# Designing a minibinder against an AlpA family regulator

The starting design is a 92-residue minibinder with three helices, two of which lie against its target, an AlpA family transcriptional regulator from Escherichia.

Target sequence: MQLLNQGKRLIRLPEVMLLTGRCRASIYKDINANVFPKPIKTGPRSVAWVEGEISDWIDNKIKERKV

Starting binder: ESKEEAEEEIDDLFALLYLIFNEAKEAFKDDDSDELEELEEIFLDVAEKLEKRLDAAGDEAEVKALAEEVRAARKKMLRKFRRLRRRRKKKQ

Structure prediction before any mutation:
């Protein structure tokens, strides 16, 4: 496990998939359901995610783990 | 023009589809129109196709064929979004 810098670093979809272990379809389905961080537009044809928001999502999943 | 470059292009194209759908959702969230449901169906169908077929694609030609499907879906979604915008303007 790699600790992420909590700054405003932007990451692209392949790294989001790697960090979360989730596929494209699952990520966008969960964004649509408001249970996964939304990307931000970084250009007319590109988006990225805020790395800290992905880290926070992972932390919340760890907290939600049941016995 | 490698397979990997075509796959990155598909990811960018799909992000553009998300942006169209998300803009429509935000602008028309109080609207019960069938067009919003159709936009969501197109978006989610493309997402499922990418997961099933992109990792299974054996060569660049298969990846490029998927890219063309995503481009066609984008055109379809843009047409539906423009209809929603025109309909909302007439209503106002």
């Amino acid at each position: 496990m790699q600790l992420l810098n909590q700054g405003k670093r932007l990451i692209r979809l392949p790294e989001v998939m790697l960090l979360t272990g989730r596929c494209r379809a699952s990520i966008y389905k969960d964004i649509n359901a408001n249970v996964f961080p939304k990307p931000i537009k970084t250009g007319p044809r590109s988006v990225a995610w805020v790395e800290g928001e992905i880290s926070d999502w992972i932390d919340n999943k760890i907290k939600e783990r049941k016995v | 023009e490698s397979k990997e470059e075509a796959e990155e292009e598909i990811d960018d194209l799909f992000a553009l589809l998300y942006l169209i759908f998300n803009e429509a959702k935000e602008a028309f969230k109080d609207d019960d129109s069938d067009e919003l449901e159709e936009l969501e169906e197109i978006f989610l169908d493309v997402a499922e196709k990418l997961e099933k077929r992109l990792d299974a694609a054996g060569d660049e030609a298969e990846v490029k064929a998927l890219a063309e499907e995503v481009r066609a879906a984008r055109k379809k979604m843009l047409r539906k979004f423009r209809r929603l915008r025109r309909r909302r303007k007439k209503k106002q």

The binder's first helix lays Phe14, Ala15, Tyr18 and Leu19 across a patch that includes the target's Tyr28, Ile31, Pro39 and Val47. The second helix meets the target around Ala25 and Tyr28. Nearby, binder Asp11 and Glu51 form salt bridges with target Arg24.

All structures and binding effects here are inferred by computation, not observed in experiments. Each round mutates the parent sequence, meaning the best binder so far, and is compared with it.

## Round 1: Lys for Leu13, Asp for Asn22

With lysine in place of Leu13 and aspartate in place of Asn22, the target is predicted to be bound about as well as by the parent sequence. Binder Asp22 gains a salt bridge to target Lys38, while position 13 loses a faint contact with target Arg45. Exposed charge pairs compete with water, which may explain why the new one brings no clear gain. The parent stays.

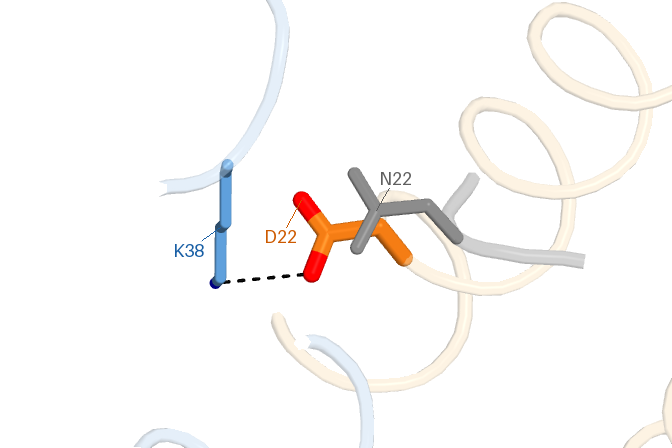
Aspartate in place of Asn22 beside target Lys38, with the old side chain gray, the new one orange and the target blue. Only one of the repeated predictions is pictured each time, with dashes for its possible hydrogen bonds; the text counts only contacts that most of the models share.

## Round 2: Glu for Asp12, Met for Phe14, Ala for Lys25, Ser for Glu51

If glutamate goes in place of Asp12, methionine in place of Phe14, alanine in place of Lys25 and serine in place of Glu51, binding is likely to be comparable. The binder gives up salt bridges to target Arg12 and Arg24 and hydrogen bonds to target Asn32. Its Met14 still covers target Tyr28, and its Ser51 rests against target Ala25. Those polar links look dispensable in this combination, but the mutations are not kept.

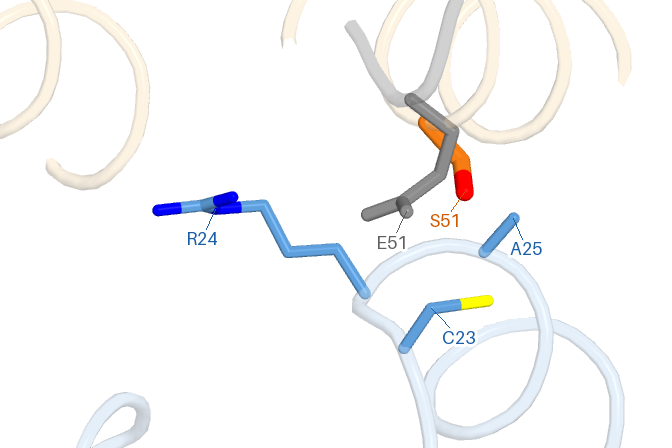
Serine in place of Glu51, with target Cys23, Arg24 and Ala25.

## Round 3: Lys for Arg85

It seems that lysine in place of Arg85 is inconsequential for predicted binding. The swap preserves a positive charge on the third helix, and neither side chain has a lasting contact with the target. The parent is unchanged.

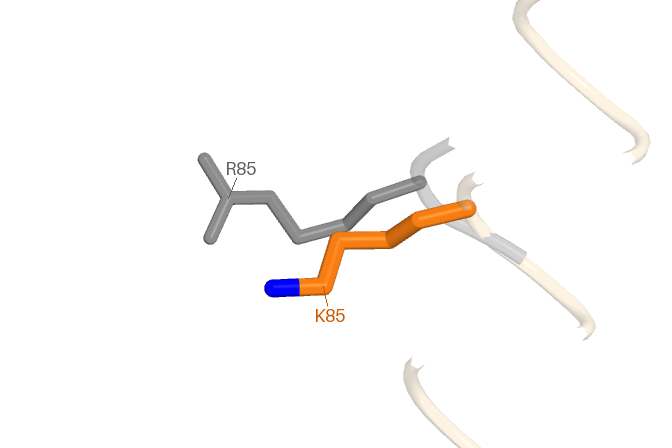
Lysine in place of Arg85, with no target residue close enough to draw.

## Round 4: Ser for Glu1, Ala for Leu16

As for serine in place of Glu1 and alanine in place of Leu16, this binder is predicted to hold the target more tightly. Position 1 stays out of the interface, while binder Ala16 lies against target Arg45 as the leucine did. A smaller neighbor may suit that arginine, though the two mutations are not tested apart. Both enter the parent sequence.

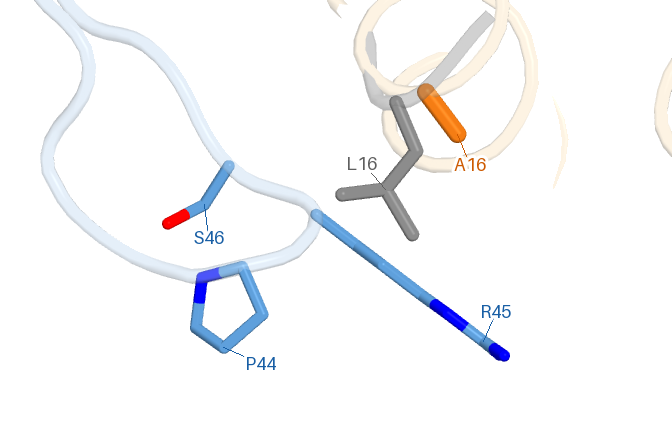
Alanine in place of Leu16, with target Pro44, Arg45 and Ser46.

## Round 5: Trp for Leu54

Tryptophan in place of Leu54 is worth a look, because it impairs predicted binding. The leucine only grazes target Arg24, whereas the tryptophan presses against it. Aromatic rings often pair well with arginine, but this one may be too bulky for the site. Leucine stays.

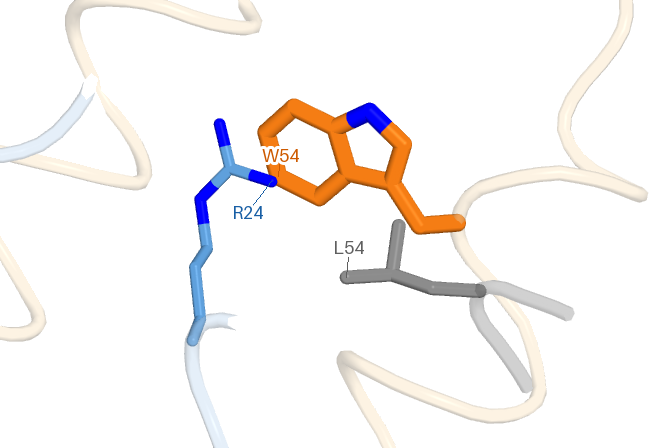
Tryptophan in place of Leu54, beside target Arg24.

## Round 6: Val for Phe21

With valine in place of Phe21, the target is predicted to be bound far better than by the parent sequence. The phenylalanine leans on target Asn32, a contact the valine gives up. Elsewhere, binder Phe14 now reaches target Arg24, binder Leu44 meets target Tyr28, and binder Glu40 trades its hydrogen bond to target Asn32 for simple contact. Removing the ring plausibly lets both helices settle more snugly. Val21 is carried forward.

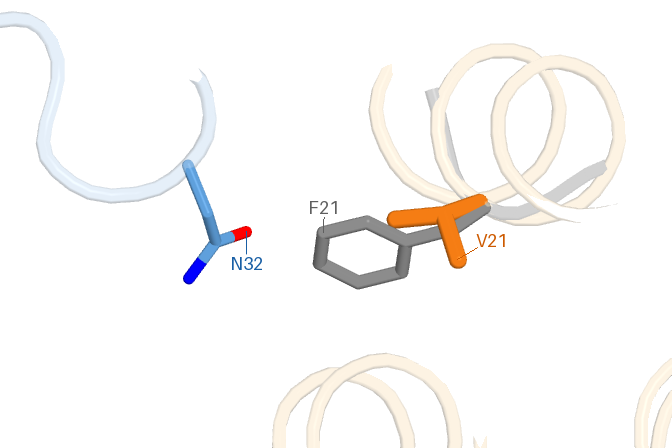
Valine in place of Phe21, near target Asn32.

## Round 7: Thr for Leu54

If threonine goes in place of Leu54, binding is likely to be much poorer. In this parent the leucine rests against target Arg24. Threonine loses that contact, and binder Leu44 comes away from target Tyr28, despite new hydrogen bonds elsewhere. Taken with the tryptophan result, this suggests a site that suits a medium-sized nonpolar side chain. The mutation is dropped.

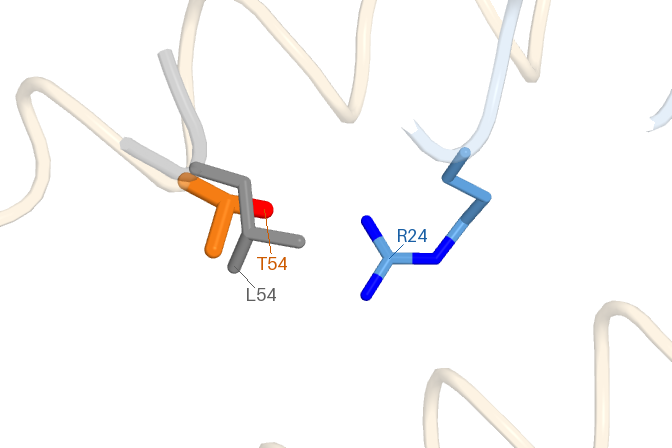
Threonine in place of Leu54, near target Arg24.

## Round 8: Gly for Asp11

It seems that glycine in place of Asp11 is strongly unfavorable to predicted binding. The aspartate touches target Leu13 and forms a salt bridge with target Arg24, and glycine does neither. Binder Glu40 and Leu44 lose contacts too. The cost may come both from the missing side chain and from glycine's tendency to loosen a helix. The parent stands.

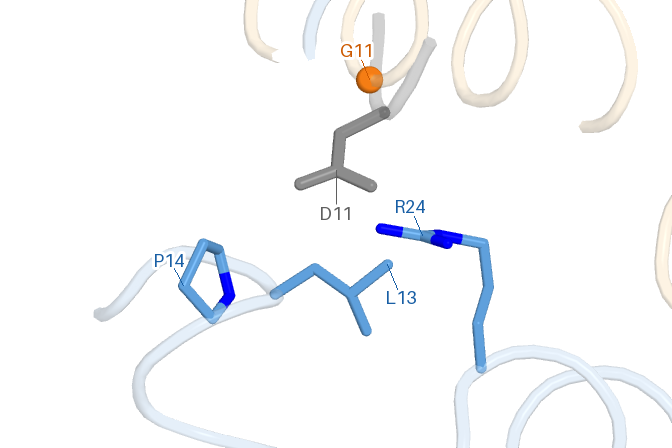
Glycine in place of Asp11, with target Leu13, Pro14 and Arg24.

## Round 9: Asn for Asp11, Ile for Leu39, Gln for Asp55, Leu for Val70

As for asparagine in place of Asp11, isoleucine in place of Leu39, glutamine in place of Asp55 and leucine in place of Val70, this binder is predicted to grip the target more tightly. Binder Asn11 keeps the contact with target Leu13 and hydrogen-bonds to target Arg24, so a neutral polar group appears to suffice. Binder Gln55 brushes target Cys23, while positions 39 and 70 stay clear of the target. No one mutation can take the credit, and all four join the parent sequence.

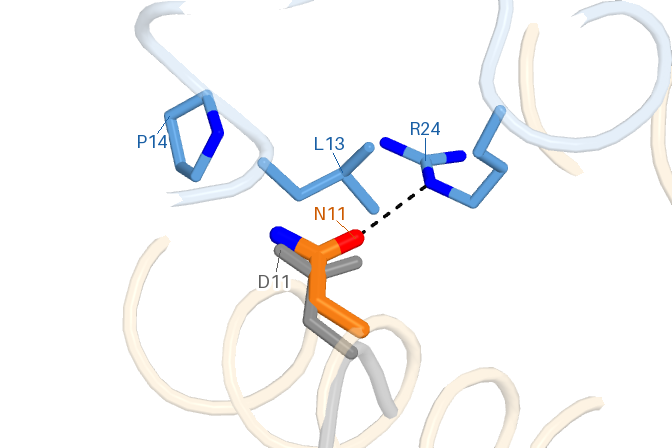
Asparagine in place of Asp11, with target Leu13, Pro14 and Arg24.

## Round 10: Asp for Glu51

Aspartate in place of Glu51 is worth a look, because it sharply impairs predicted binding. The salt bridge to target Arg24 and the hydrogen bond to the backbone of target Ala25 both survive. However, position 51 no longer nestles against target Cys23 and Ala25, and binder Asn11 leaves target Leu13. Since serine was tolerated in round 2, shortness alone is an unlikely cause. Perhaps a charge on a short tether pulls the interface out of line. Glutamate stays.

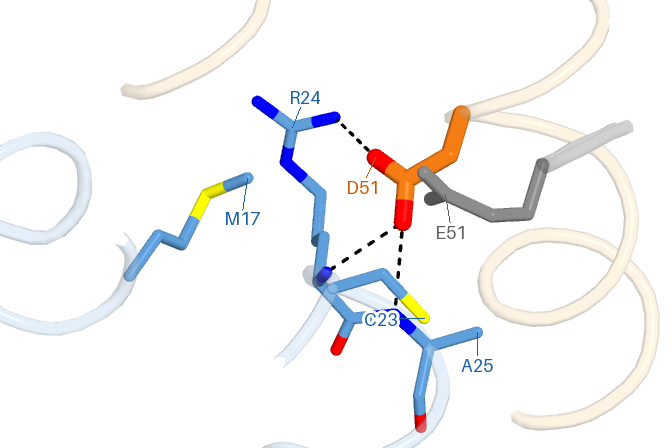
Aspartate in place of Glu51, with target Met17, Cys23, Arg24 and Ala25.

## Round 11: Gly for Ala15, Thr for Leu54

With glycine in place of Ala15 and threonine in place of Leu54, the target is predicted to be bound worse than by the parent sequence. The binder's firm contacts with target Val47 and Arg24, respectively, fade to glancing ones. Thr54 was already costly alone in an earlier parent, so the glycine's share is unclear. Neither is kept.

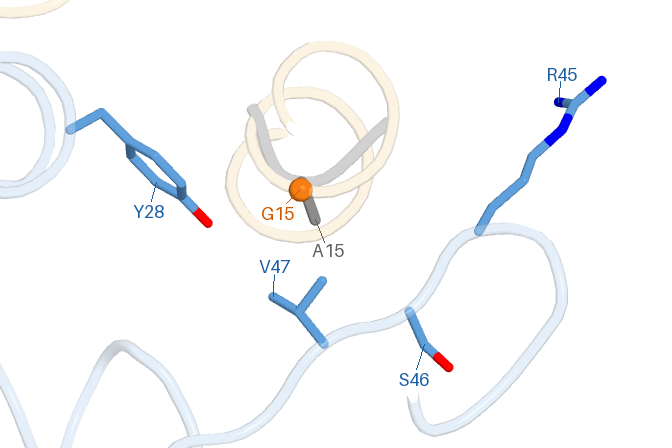
Glycine in place of Ala15, with target Tyr28, Arg45, Ser46 and Val47.

## Round 12: Ser for Asn22, Asp for Glu26, Tyr for Phe43, Val for Leu54

If serine goes in place of Asn22, aspartate in place of Glu26, tyrosine in place of Phe43 and valine in place of Leu54, binding is likely to be poorer. Binder Tyr43 adds a hydrogen bond to the backbone of target Tyr28, but positions 22 and 26 lose touch with target Lys38. Binder Val54 scarcely reaches target Arg24, echoing the threonine results without isolating the cause. The parent is retained.

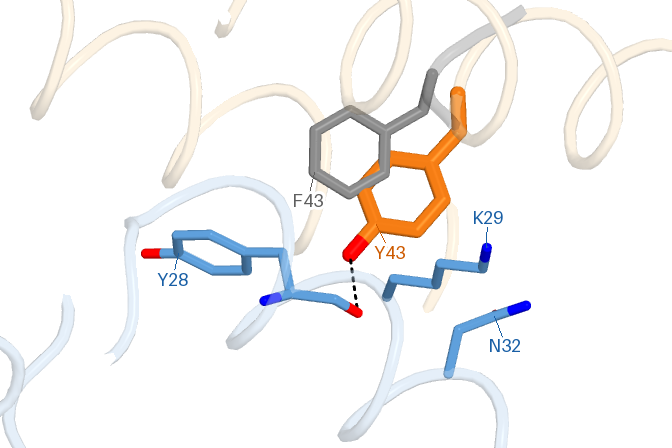
Tyrosine in place of Phe43, with target Tyr28, Lys29 and Asn32.

## Round 13: Leu for Ile10, Trp for Phe14, Glu for Ala16, Arg for Glu26

It seems that leucine in place of Ile10, tryptophan in place of Phe14, glutamate in place of Ala16 and arginine in place of Glu26 are together very unfavorable to predicted binding. Binder Glu16 gains a salt bridge to target Arg45, while Arg26 has no steady partner. Binder Leu10 and Trp14 both press on target Arg24, which loses its salt bridge to binder Glu51. Crowding around that arginine is one possible explanation. The set is discarded.

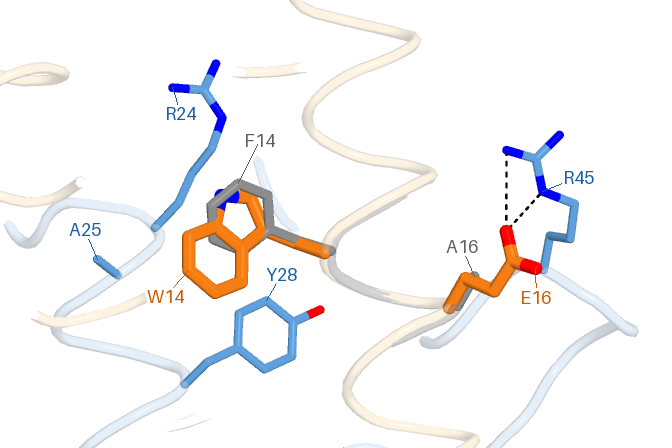
Tryptophan in place of Phe14 and glutamate in place of Ala16, with target Arg24, Ala25, Tyr28 and Arg45.

## Round 14: Lys for Phe14

As for lysine in place of Phe14, this binder is predicted to hold the target far more loosely, and it cannot be placed reliably on the target. The parent's phenylalanine lies against target Arg24 and Tyr28. Lysine would put a positive charge into that nonpolar contact, right beside an arginine, which could explain why it fares so differently from methionine in round 2. Phenylalanine stays.

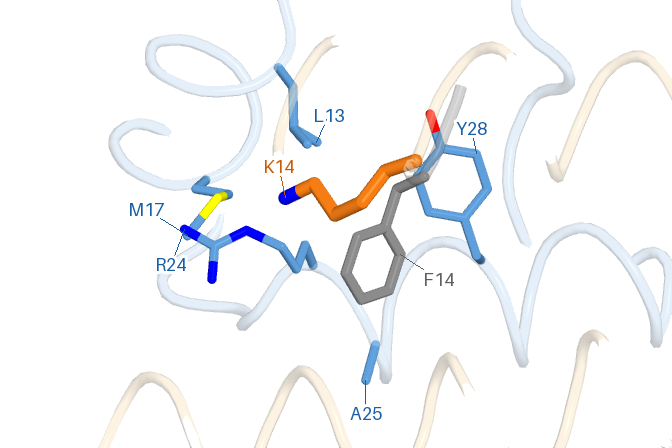
Lysine in place of Phe14, laid onto the parent's pose, with target Leu13, Met17, Arg24, Ala25 and Tyr28.

## Round 15: Val for Ile10, Val for Leu19, Asn for Lys25, Ala for Arg74

The combination of valine in place of Ile10, valine in place of Leu19, asparagine in place of Lys25 and alanine in place of Arg74 is worth a look, because it severely impairs predicted binding. No dependable arrangement emerges, so the new contacts are unknown. In the parent, binder Leu19 spans target Lys41, Arg45 and Val47, making its shortening a suspect. Removing the like charge of binder Arg74 near target Arg45 does not rescue the set, which is dropped.

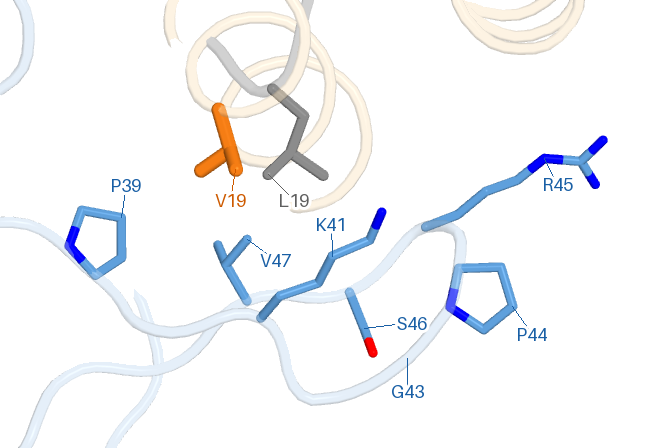
Valine in place of Leu19, with target Pro39, Lys41, Gly43, Pro44, Arg45, Ser46 and Val47.

## Round 16: Gly for Asp12, Pro for Asp34

With glycine in place of Asp12 and proline in place of Asp34, the target is predicted to be bound about as well as by the parent sequence. Binder position 34 is outside the interface. The salt bridge to target Arg12 disappears without evident cost, as in round 2, suggesting that it contributes little. The parent stays.

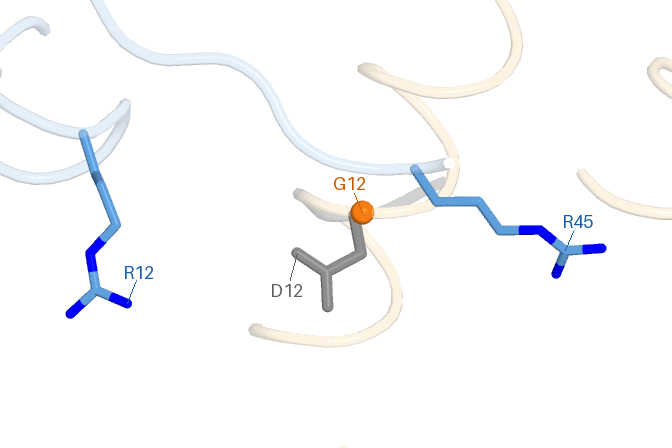
Glycine in place of Asp12, with target Arg12 and Arg45.

## Round 17: Gly for Asp30

If glycine goes in place of Asp30, binding is likely to be comparable. This binder position sits in a loop, where glycine is usually easy to accommodate, and neither residue engages the target. The mutation is not adopted.

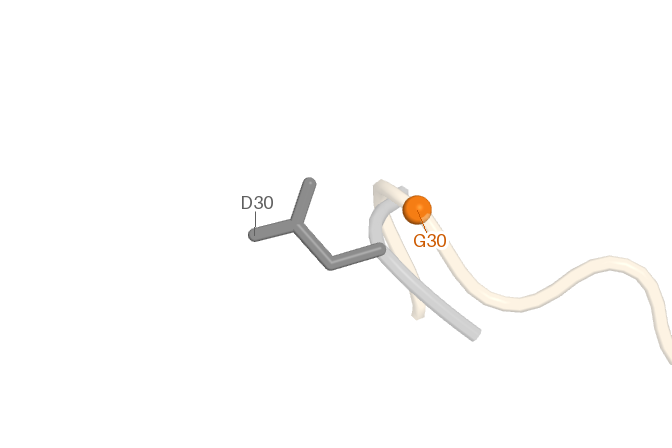
Glycine in place of Asp30, with no target residue close enough to draw.

## Round 18: Leu for Ile10, Tyr for Asp12, Tyr for Leu19, Gly for Ala47

It seems that leucine in place of Ile10, tyrosine in place of Asp12, tyrosine in place of Leu19 and glycine in place of Ala47 are jointly unfavorable to predicted binding. Binder Tyr12 leans on target Arg45, but positions 16 and 19 lose contact with that arginine. Binder Tyr18 leaves target Pro39, and binder Gly47 only skims target Ala25. The larger rings may disturb the first helix's seating, though blame cannot be assigned. None is kept.

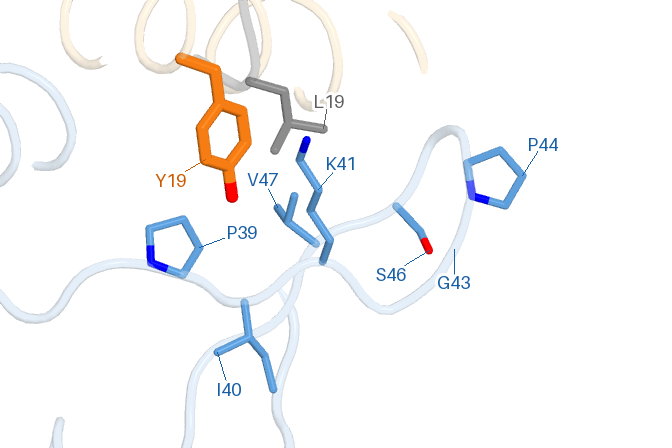
Tyrosine in place of Leu19, with target Pro39, Ile40, Lys41, Gly43, Pro44, Ser46 and Val47.

## The final design

The best design is the one from round 9, carrying Ser1, Asn11, Ala16, Val21, Ile39, Gln55 and Leu70. It is predicted to bind far better than the starting design, with a confidently modelled interface.

Final binder: SSKEEAEEEINDLFAALYLIVNEAKEAFKDDDSDELEEIEEIFLDVAEKLEKRLQAAGDEAEVKALAEELRAARKKMLRKFRRLRRRRKKKQ

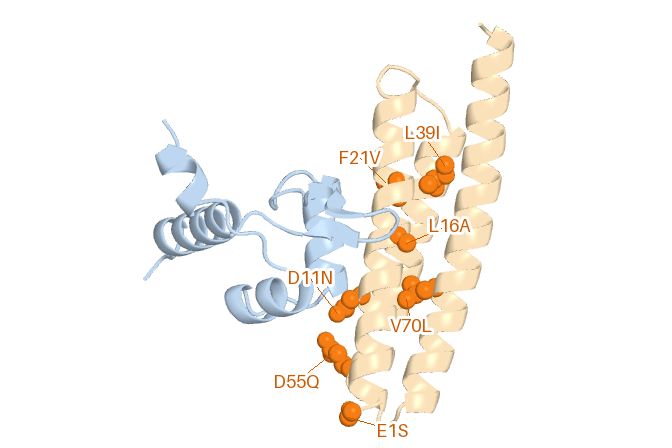
The final complex, with the target pale blue, the binder pale orange and the side chains that differ from the start as orange spheres.

## What this target wants

The predictions favor a well-fitted set of binder side chains around target Arg24: asparagine or aspartate at 11, nonpolar phenylalanine at 14, glutamate over aspartate at 51, and leucine at 54. Binder Ala15, Tyr18 and Leu19 extend the interface toward target Val47 and Pro39, while Phe43, Leu44 and Ala47 line the target helix around Tyr28. These form the modelled footprint, though none is tested alone.

The predictions also favor valine over phenylalanine at binder position 21 and, less certainly, alanine at 16. They argue against glycine at 11, lysine at 14, and either tryptophan or threonine at 54. Salt bridges to target Arg12 and Lys38 appear to offer little, so fit around target Arg24 and Tyr28 looks more valuable than extra charge pairs.